Interviewer: The target is acyl carrier protein from Flavobacteriales: MDEFKIRFNKLLVHKFGVHQNQIRPEAYFTKDLGADMLDIVELMLEFENEFNIAIPENEAEKLNTFGDAETYIRNVIENADS

The starting antibody Fv, numbered sequentially along each chain, is: VH: QVQLQESGPGLVKPSETLSLTCTVSGFSDNRGLMHWVRQAPGKGLEWLGVIYHTGTTFYNTPFTSRLTISVDTSKNQFSLKLSSVTAADTAVYYCARKSFLSGEHWGQGTLVTVSS VL: EIVLTQSPDFQSVTPKEKVTITCRASQSVGTILHWYQQKPDQSPKLLIKHASTLQSGIPSRFSGSGSGTDFTLTINSLEAEDAATYYCQQASSLPLTFGQGTKLEIK

Predicted structure:
Amino acid sequence: MDEFKIRFNKLLVHKFGVHQNQIRPEAYFTKDLGADMLDIVELMLEFENEFNIAIPENEAEKLNTFGDAETYIRNVIENADS
Amino acid sequence: QVQLQESGPGLVKPSETLSLTCTVSGFSDNRGLMHWVRQAPGKGLEWLGVIYHTGTTFYNTPFTSRLTISVDTSKNQFSLKLSSVTAADTAVYYCARKSFLSGEHWGQGTLVTVSS
Amino acid sequence: EIVLTQSPDFQSVTPKEKVTITCRASQSVGTILHWYQQKPDQSPKLLIKHASTLQSGIPSRFSGSGSGTDFTLTINSLEAEDAATYYCQQASSLPLTFGQGTKLEIK
């Protein structure tokens, strides 16, 4: 497990109380985790803070699963390094 | 164990600013959302707005020009200010803390009467 | 803004009867619809989260169903302590909105 995944999983476990076995790429924030709209906003704010990135609203609305979020954040971090 | 308590003056004159504080006691995580909800006597529940621990806010549309919700994280205190009040703002005001997967807590509510 | 319309507004009910309260949304809310109970002079109490998830400490006689725009709260065998006002609430989009309430009284 690379450093990014360690940080990503640790954030979800410690800040949101997600059990580590619930962190599956296909798992939906809403129907699988019970998140409402305001919970999703909180998740995005915590991702921005943890990874020092911006997630514009139009991009945030496309992030429906842990896999969507992981892919987006990795891409933003990698592009910023270039 | 998280507990919420609303406080502030119970009587406010028309055209003045209604000011309330919600104090959170019992140590809790810092990721929760603080909502303000009100209920006019004999009426239903009305969502006013929400604030995140970061200071980000969302307000219900009719209140965007009059409502300010703020947080003092060092004191675990949340504030509501509603300016230019009228008799229509007479209500019981609740604060409620909602957190992803960790549950929901409501204060007891405080009645604010707007009267000259 | 998503308007939630409950039915009925008021119902007087005999103990042990089944009670059904409906909530209709003006737009789809998926399953992000919650049910609250409020007794006089008390704060609201969450009963059902996400249309059908019964909250801890809530009696099993309460149940919820529905998705999209049509939702139902059911009390299978009404008890005297269930006399209260019931609200649905959507949290699918801002602003958060409540239904107008359904007041239940015991005959």

Designer: Every structure and binding effect here is computed, not measured.

Interviewer: The first design combines light-chain A91L and L96W in CDR-L3. A91 touches target D36 and shares a backbone hydrogen bond with M37, while L96 contacts target L38. Better binder, worse binder, or equivalent?

Designer: A far worse binder, by prediction. No reliable pose emerges. The added bulk may crowd the target around L38, but neither replacement can be blamed alone. The starting design remains the current lead.

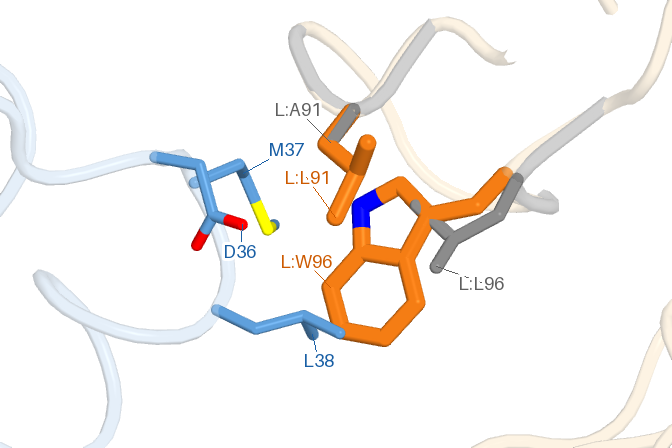
Light-chain A91L and L96W overlaid on the earlier pose near target D36, M37 and L38, with old side chains gray, new ones orange and target residues blue. These views use one predicted model apiece and draw its polar contacts as dashes; the text follows the consensus of the predictions, so the two can differ.

Interviewer: Take heavy-chain Y52M and F100R. Y52, in CDR-H2, meets target V41, E42 and L45 and hydrogen-bonds to the L38 backbone. F100, in CDR-H3, rests against target F16, L33, A35 and D39. Is this a downgrade?

Designer: No, essentially a lateral move in the predictions, so the lead stays. Methionine touches target L38, V41 and E42. Arginine still meets target F16, hydrogen-bonds to the L33 backbone and forms a salt bridge with D39. That may offset losses, including the bond from heavy-chain H53 to target E46.

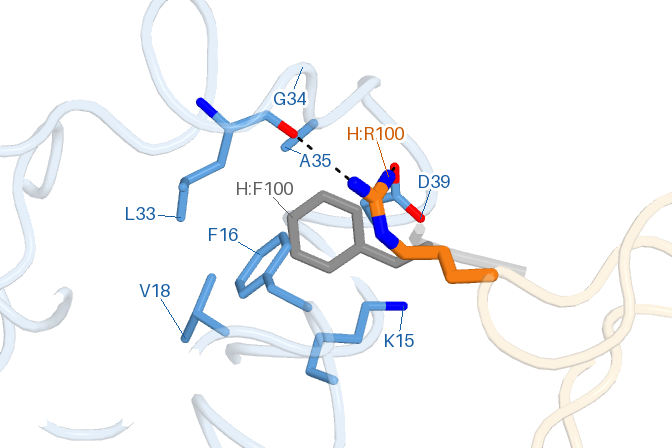
Heavy-chain F100R with target F16, L33 and D39.

Interviewer: Heavy-chain Y52K replaces that same tyrosine beside target V41, E42 and L45. Does this design retain less affinity?

Designer: Yes, it is predicted to retain less. There is no dependable pose, but a flexible, charged lysine may substitute poorly for the ring's packing, even near target E42.

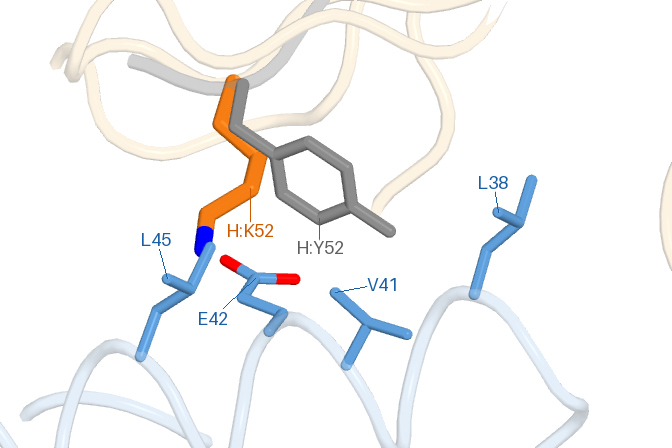
Heavy-chain Y52K overlaid on the earlier pose, with target L38, V41, E42 and L45.

Interviewer: Characterise the effect of heavy-chain Y52N, at the same contact.

Designer: Unfavourable: predicted binding suffers. The pose is again uncertain. Asparagine is probably too short and polar to cover the target helix as tyrosine does.

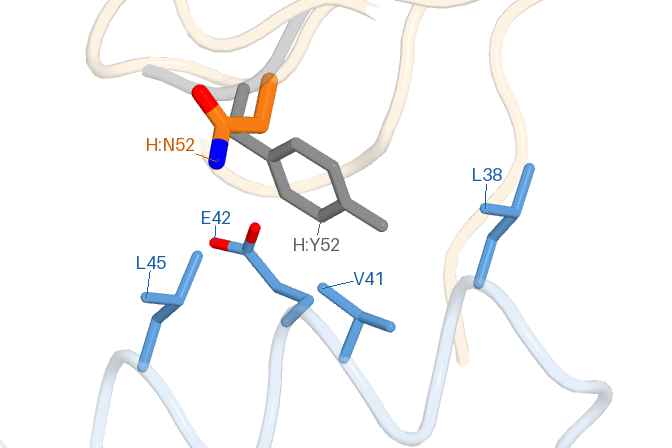
Heavy-chain Y52N with target L38, V41, E42 and L45.

Interviewer: Heavy-chain L33N in CDR-H1 and V50E in CDR-H2 both replace residues touching target L38. Improvement or regression?

Designer: A large predicted regression, with no trustworthy pose. Surrounding a leucine with polar and charged groups likely costs hydrophobic packing, and glutamate adds negative charge against an acidic target. Their separate effects are unknown.

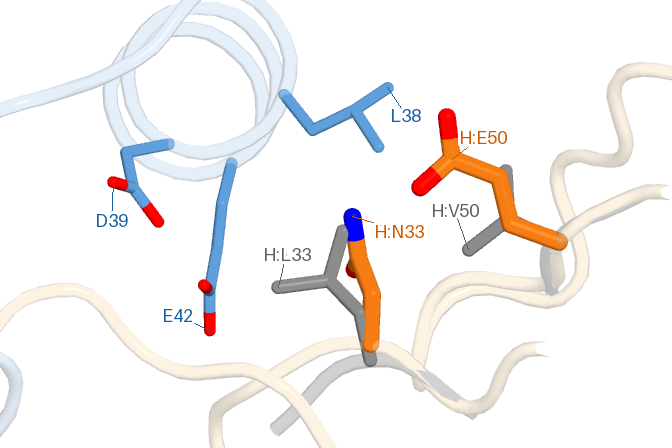
Heavy-chain L33N and V50E overlaid on the earlier pose, with target L38, D39 and E42.

Interviewer: Heavy-chain S99, in CDR-H3, makes no consistent target contact. Briefly: S99K and binding?

Designer: Improves it greatly in the predictions, and this becomes the current lead. The lysine only grazes target D39, so direct contact explains little; its charge may complement the acidic surface. Elsewhere, heavy-chain R31 gains a salt bridge with target E46 but sits near the like-charged K15. Heavy-chain T56 reaches target L45, and heavy-chain H53 loses its bond to target E46.

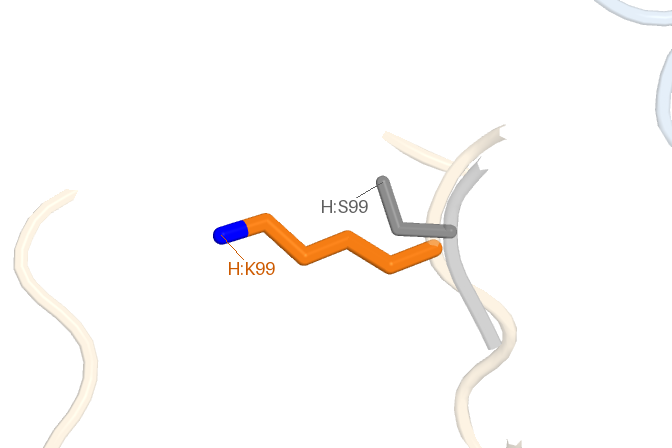
Heavy-chain S99K, with no target residue close enough to draw.

Interviewer: In this lead, heavy-chain L101 in CDR-H3 lies against target L33, A35 and D39, and its backbone hydrogen-bonds to D39. Evaluate L101Y: better, worse, or equivalent?

Designer: Far worse, as computed. Tyrosine contacts target F16, G17, V18 and L33 and bonds to the L33 backbone, but gives up A35 and D39. Heavy-chain F100 also loses target L33. The larger ring seems to unseat the loop.

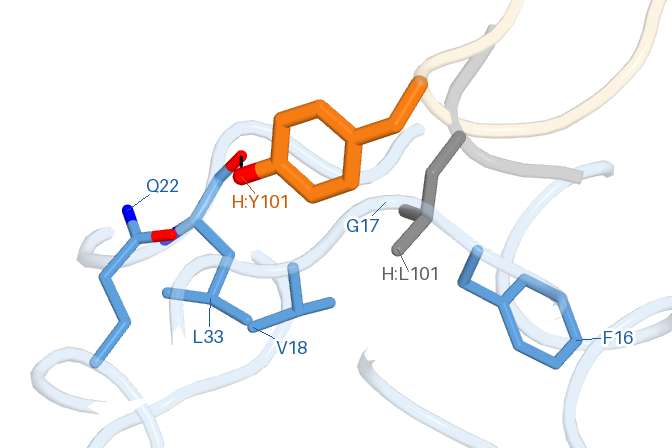
Heavy-chain L101Y, with the old binder overlaid on the new pose near target F16, G17, V18 and L33.

Interviewer: Its neighbour, heavy-chain F100, contacts target F16, L33, D39, E42 and L43 in the current lead. Should F100I be considered a downgrade?

Designer: Yes, a predicted downgrade. Isoleucine keeps target F16, D39 and L43 but misses L33 and E42, and heavy-chain L101 loses its hold on target A35 and D39. A branched side chain apparently fills this space less well than a flat ring.

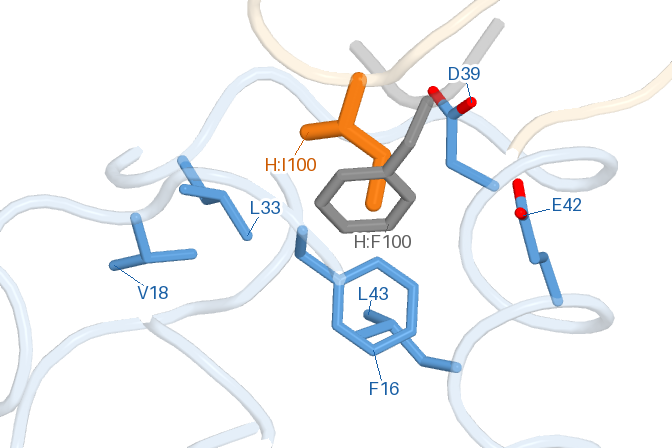
Heavy-chain F100I with target F16, L33, D39, E42 and L43.

Interviewer: Return to light-chain A91, against target D36 and backbone-bonded to M37. Does A91N retain less affinity?

Designer: No, expected affinity is about the same. Asparagine keeps those contacts and adds hydrogen bonds to target D36 and the M37 and L38 backbones. These may only repay the cost of taking polar groups out of water. The lead keeps alanine.

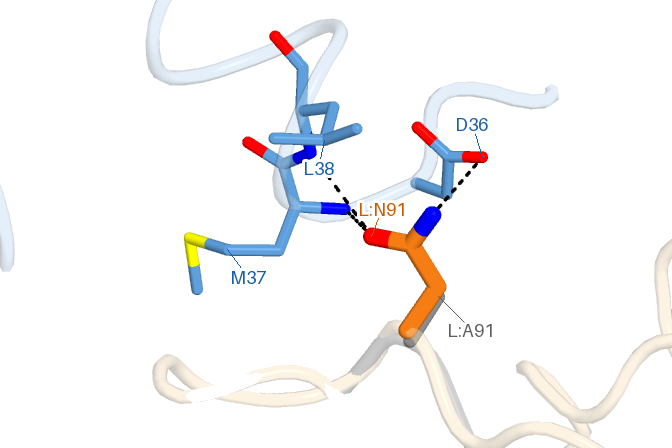
Light-chain A91N with target D36, M37 and L38.

Interviewer: Heavy-chain G32, in CDR-H1, brushes target E42. Heavy-chain Y52 now rests on target E42 and L45 and hydrogen-bonds to E46. Characterise G32A together with Y52T.

Designer: Unfavourable: modelled binding suffers. Alanine finds no stable contact, and threonine keeps only target L45. Losing the tyrosine's reach is a plausible cause, although the alanine may contribute.

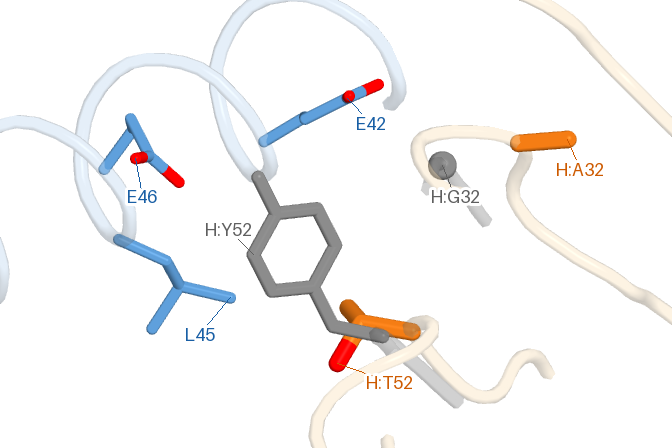
Heavy-chain Y52T and G32A with target E42, L45 and E46.

Interviewer: Light-chain L94, in CDR-L3, leans on target M37. Is L94D an improvement or a regression?

Designer: Neither; it is predicted to perform on par and is not kept. Aspartate hardly reaches target M37, but heavy-chain H53 bonds to target E46, and light-chain H50 to the target's A35 backbone. Those gains may compensate, or the leucine's contact may matter little.

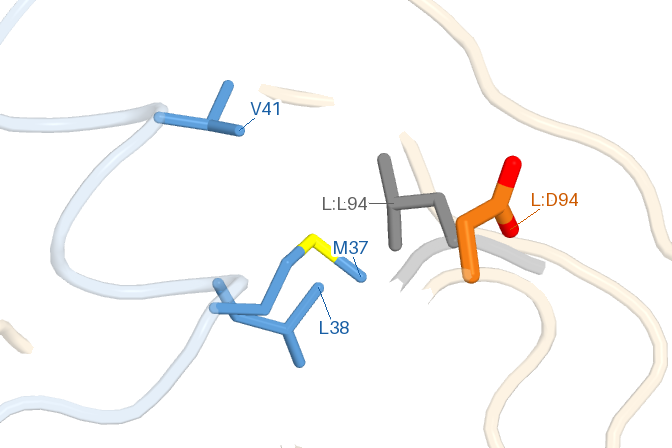
Light-chain L94D with target M37, L38 and V41.

Interviewer: Heavy-chain G32 skims target E42, and heavy-chain T56, in CDR-H2, touches target L45. Briefly: G32N with T56L, and binding?

Designer: No appreciable predicted effect, so the lead stands. Asparagine makes no lasting contact, and leucine meets target L45 as threonine does. The hydrogen bonds gained in the previous design appear here too, without evident benefit.

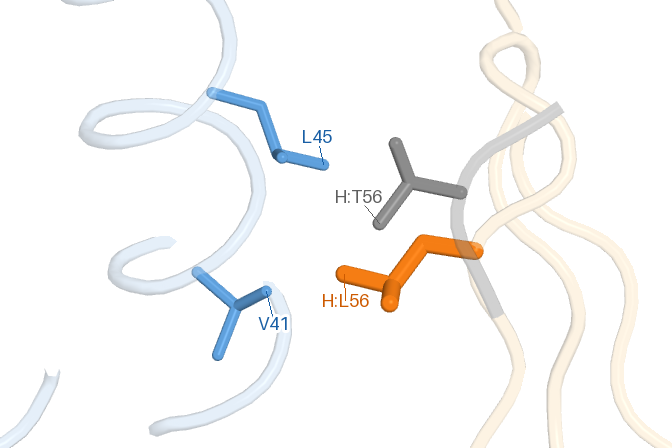
Heavy-chain T56L with target V41 and L45.

Interviewer: Evaluate heavy-chain Y52M alone, replacing the tyrosine that engages target E42, L45 and E46. Better, worse, or equivalent?

Designer: A worse binder, by prediction. Methionine touches target V41 and E42 but has no hydroxyl for E46, and heavy-chain K98 loses its salt bridge with target D39. The earlier neutral result includes heavy-chain F100R and lacks S99K, so either difference could explain the contrast.

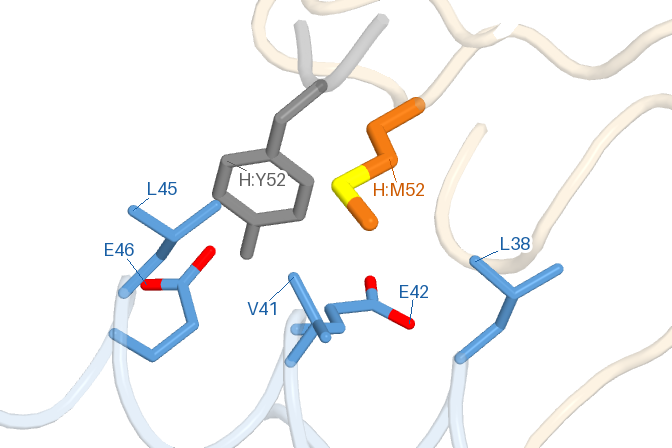
Heavy-chain Y52M with target V41, E42, L45 and E46.

Interviewer: Consider heavy-chain K99H with L101I. The lysine grazes target D39, and the leucine sits on target L33, A35 and D39. Is this a downgrade?

Designer: Yes, a computed downgrade, and the pose shifts. Histidine meets target F16, isoleucine moves to target G17 and V18, and heavy-chain Y52 loses target L45. Reduced positive charge, altered branching or both may draw the loop away from target D39.

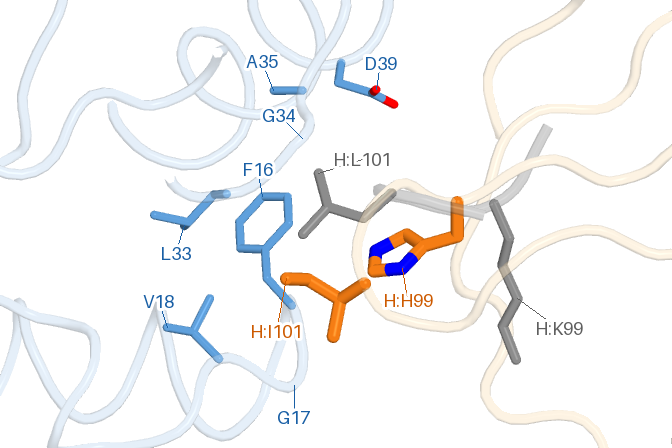
Heavy-chain L101I and K99H with target F16, G17, V18, L33, A35 and D39.

Interviewer: Now heavy-chain R31Q and H35I, both in CDR-H1. R31 touches the like-charged target K15 and forms a salt bridge with E46, while H35 scarcely reaches target L38. Does this design retain less affinity?

Designer: No, it is predicted to hold more and becomes the current lead. Glutamine still touches target K15 and hydrogen-bonds to its backbone, isoleucine packs against target L38, and heavy-chain H53 regains target E46. Relieved repulsion and better hydrophobic contact may outweigh the lost salt bridge, but neither replacement earns the credit alone.

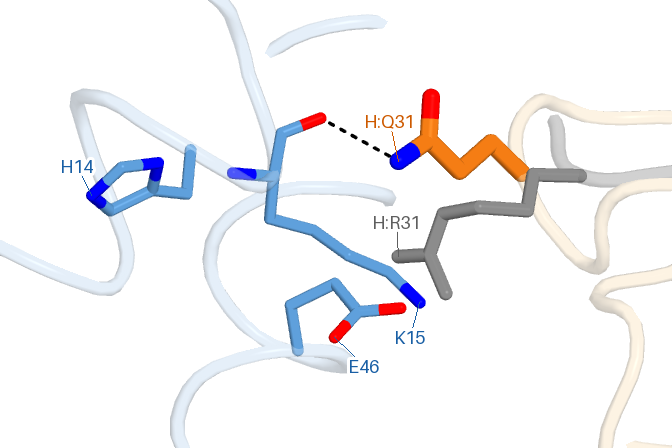
Heavy-chain R31Q with target H14, K15 and E46.

Interviewer: Which design ranks best overall?

Designer: The one carrying heavy-chain R31Q, H35I and S99K, predicted to bind far better than the start, with a confidently modelled interface: VH: QVQLQESGPGLVKPSETLSLTCTVSGFSDNQGLMIWVRQAPGKGLEWLGVIYHTGTTFYNTPFTSRLTISVDTSKNQFSLKLSSVTAADTAVYYCARKKFLSGEHWGQGTLVTVSS VL: EIVLTQSPDFQSVTPKEKVTITCRASQSVGTILHWYQQKPDQSPKLLIKHASTLQSGIPSRFSGSGSGTDFTLTINSLEAEDAATYYCQQASSLPLTFGQGTKLEIK

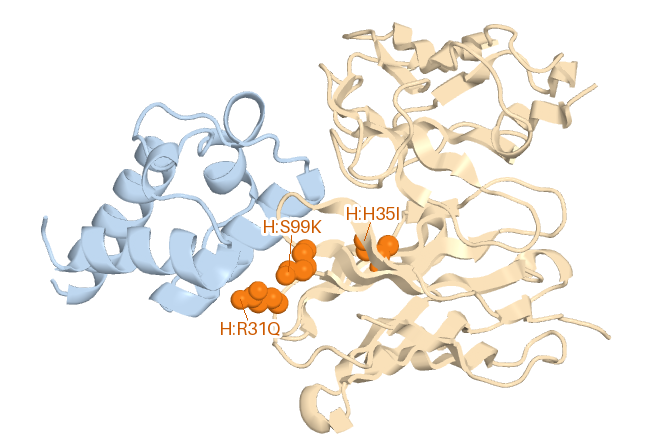
The whole final complex, target pale blue and binder pale orange, with side chains that differ from the start as orange spheres.

Interviewer: What does this target want from a binder?

Designer: The predictions favour hydrophobic side chains around target L38, supplied by heavy-chain L33, I35 and V50 and light-chain L96. They favour phenylalanine at heavy-chain 100 against target F16, L33 and L43, and leucine at heavy-chain 101, whose backbone bonds to target D39. At heavy-chain 52 they favour tyrosine, which combines packing along the target helix with hydrogen bonding to its E46.

Positive charge appears to suit CDR-H3, where heavy-chain K98 pairs with target D36 and D39 and lysine is favoured at heavy-chain 99. Beside target K15, the best design uses a neutral hydrogen-bonding side chain. Light-chain A91 holds the target's M37 backbone, and extra hydrogen bonds there bring no predicted gain, while light-chain 94 tolerates aspartate.

The predictions argue against the polar pair at heavy-chain 33 and 50, enlarging light-chain 91 and 96 together, tyrosine at heavy-chain 101, and giving up the ring at heavy-chain 52 or 100 without compensating contacts.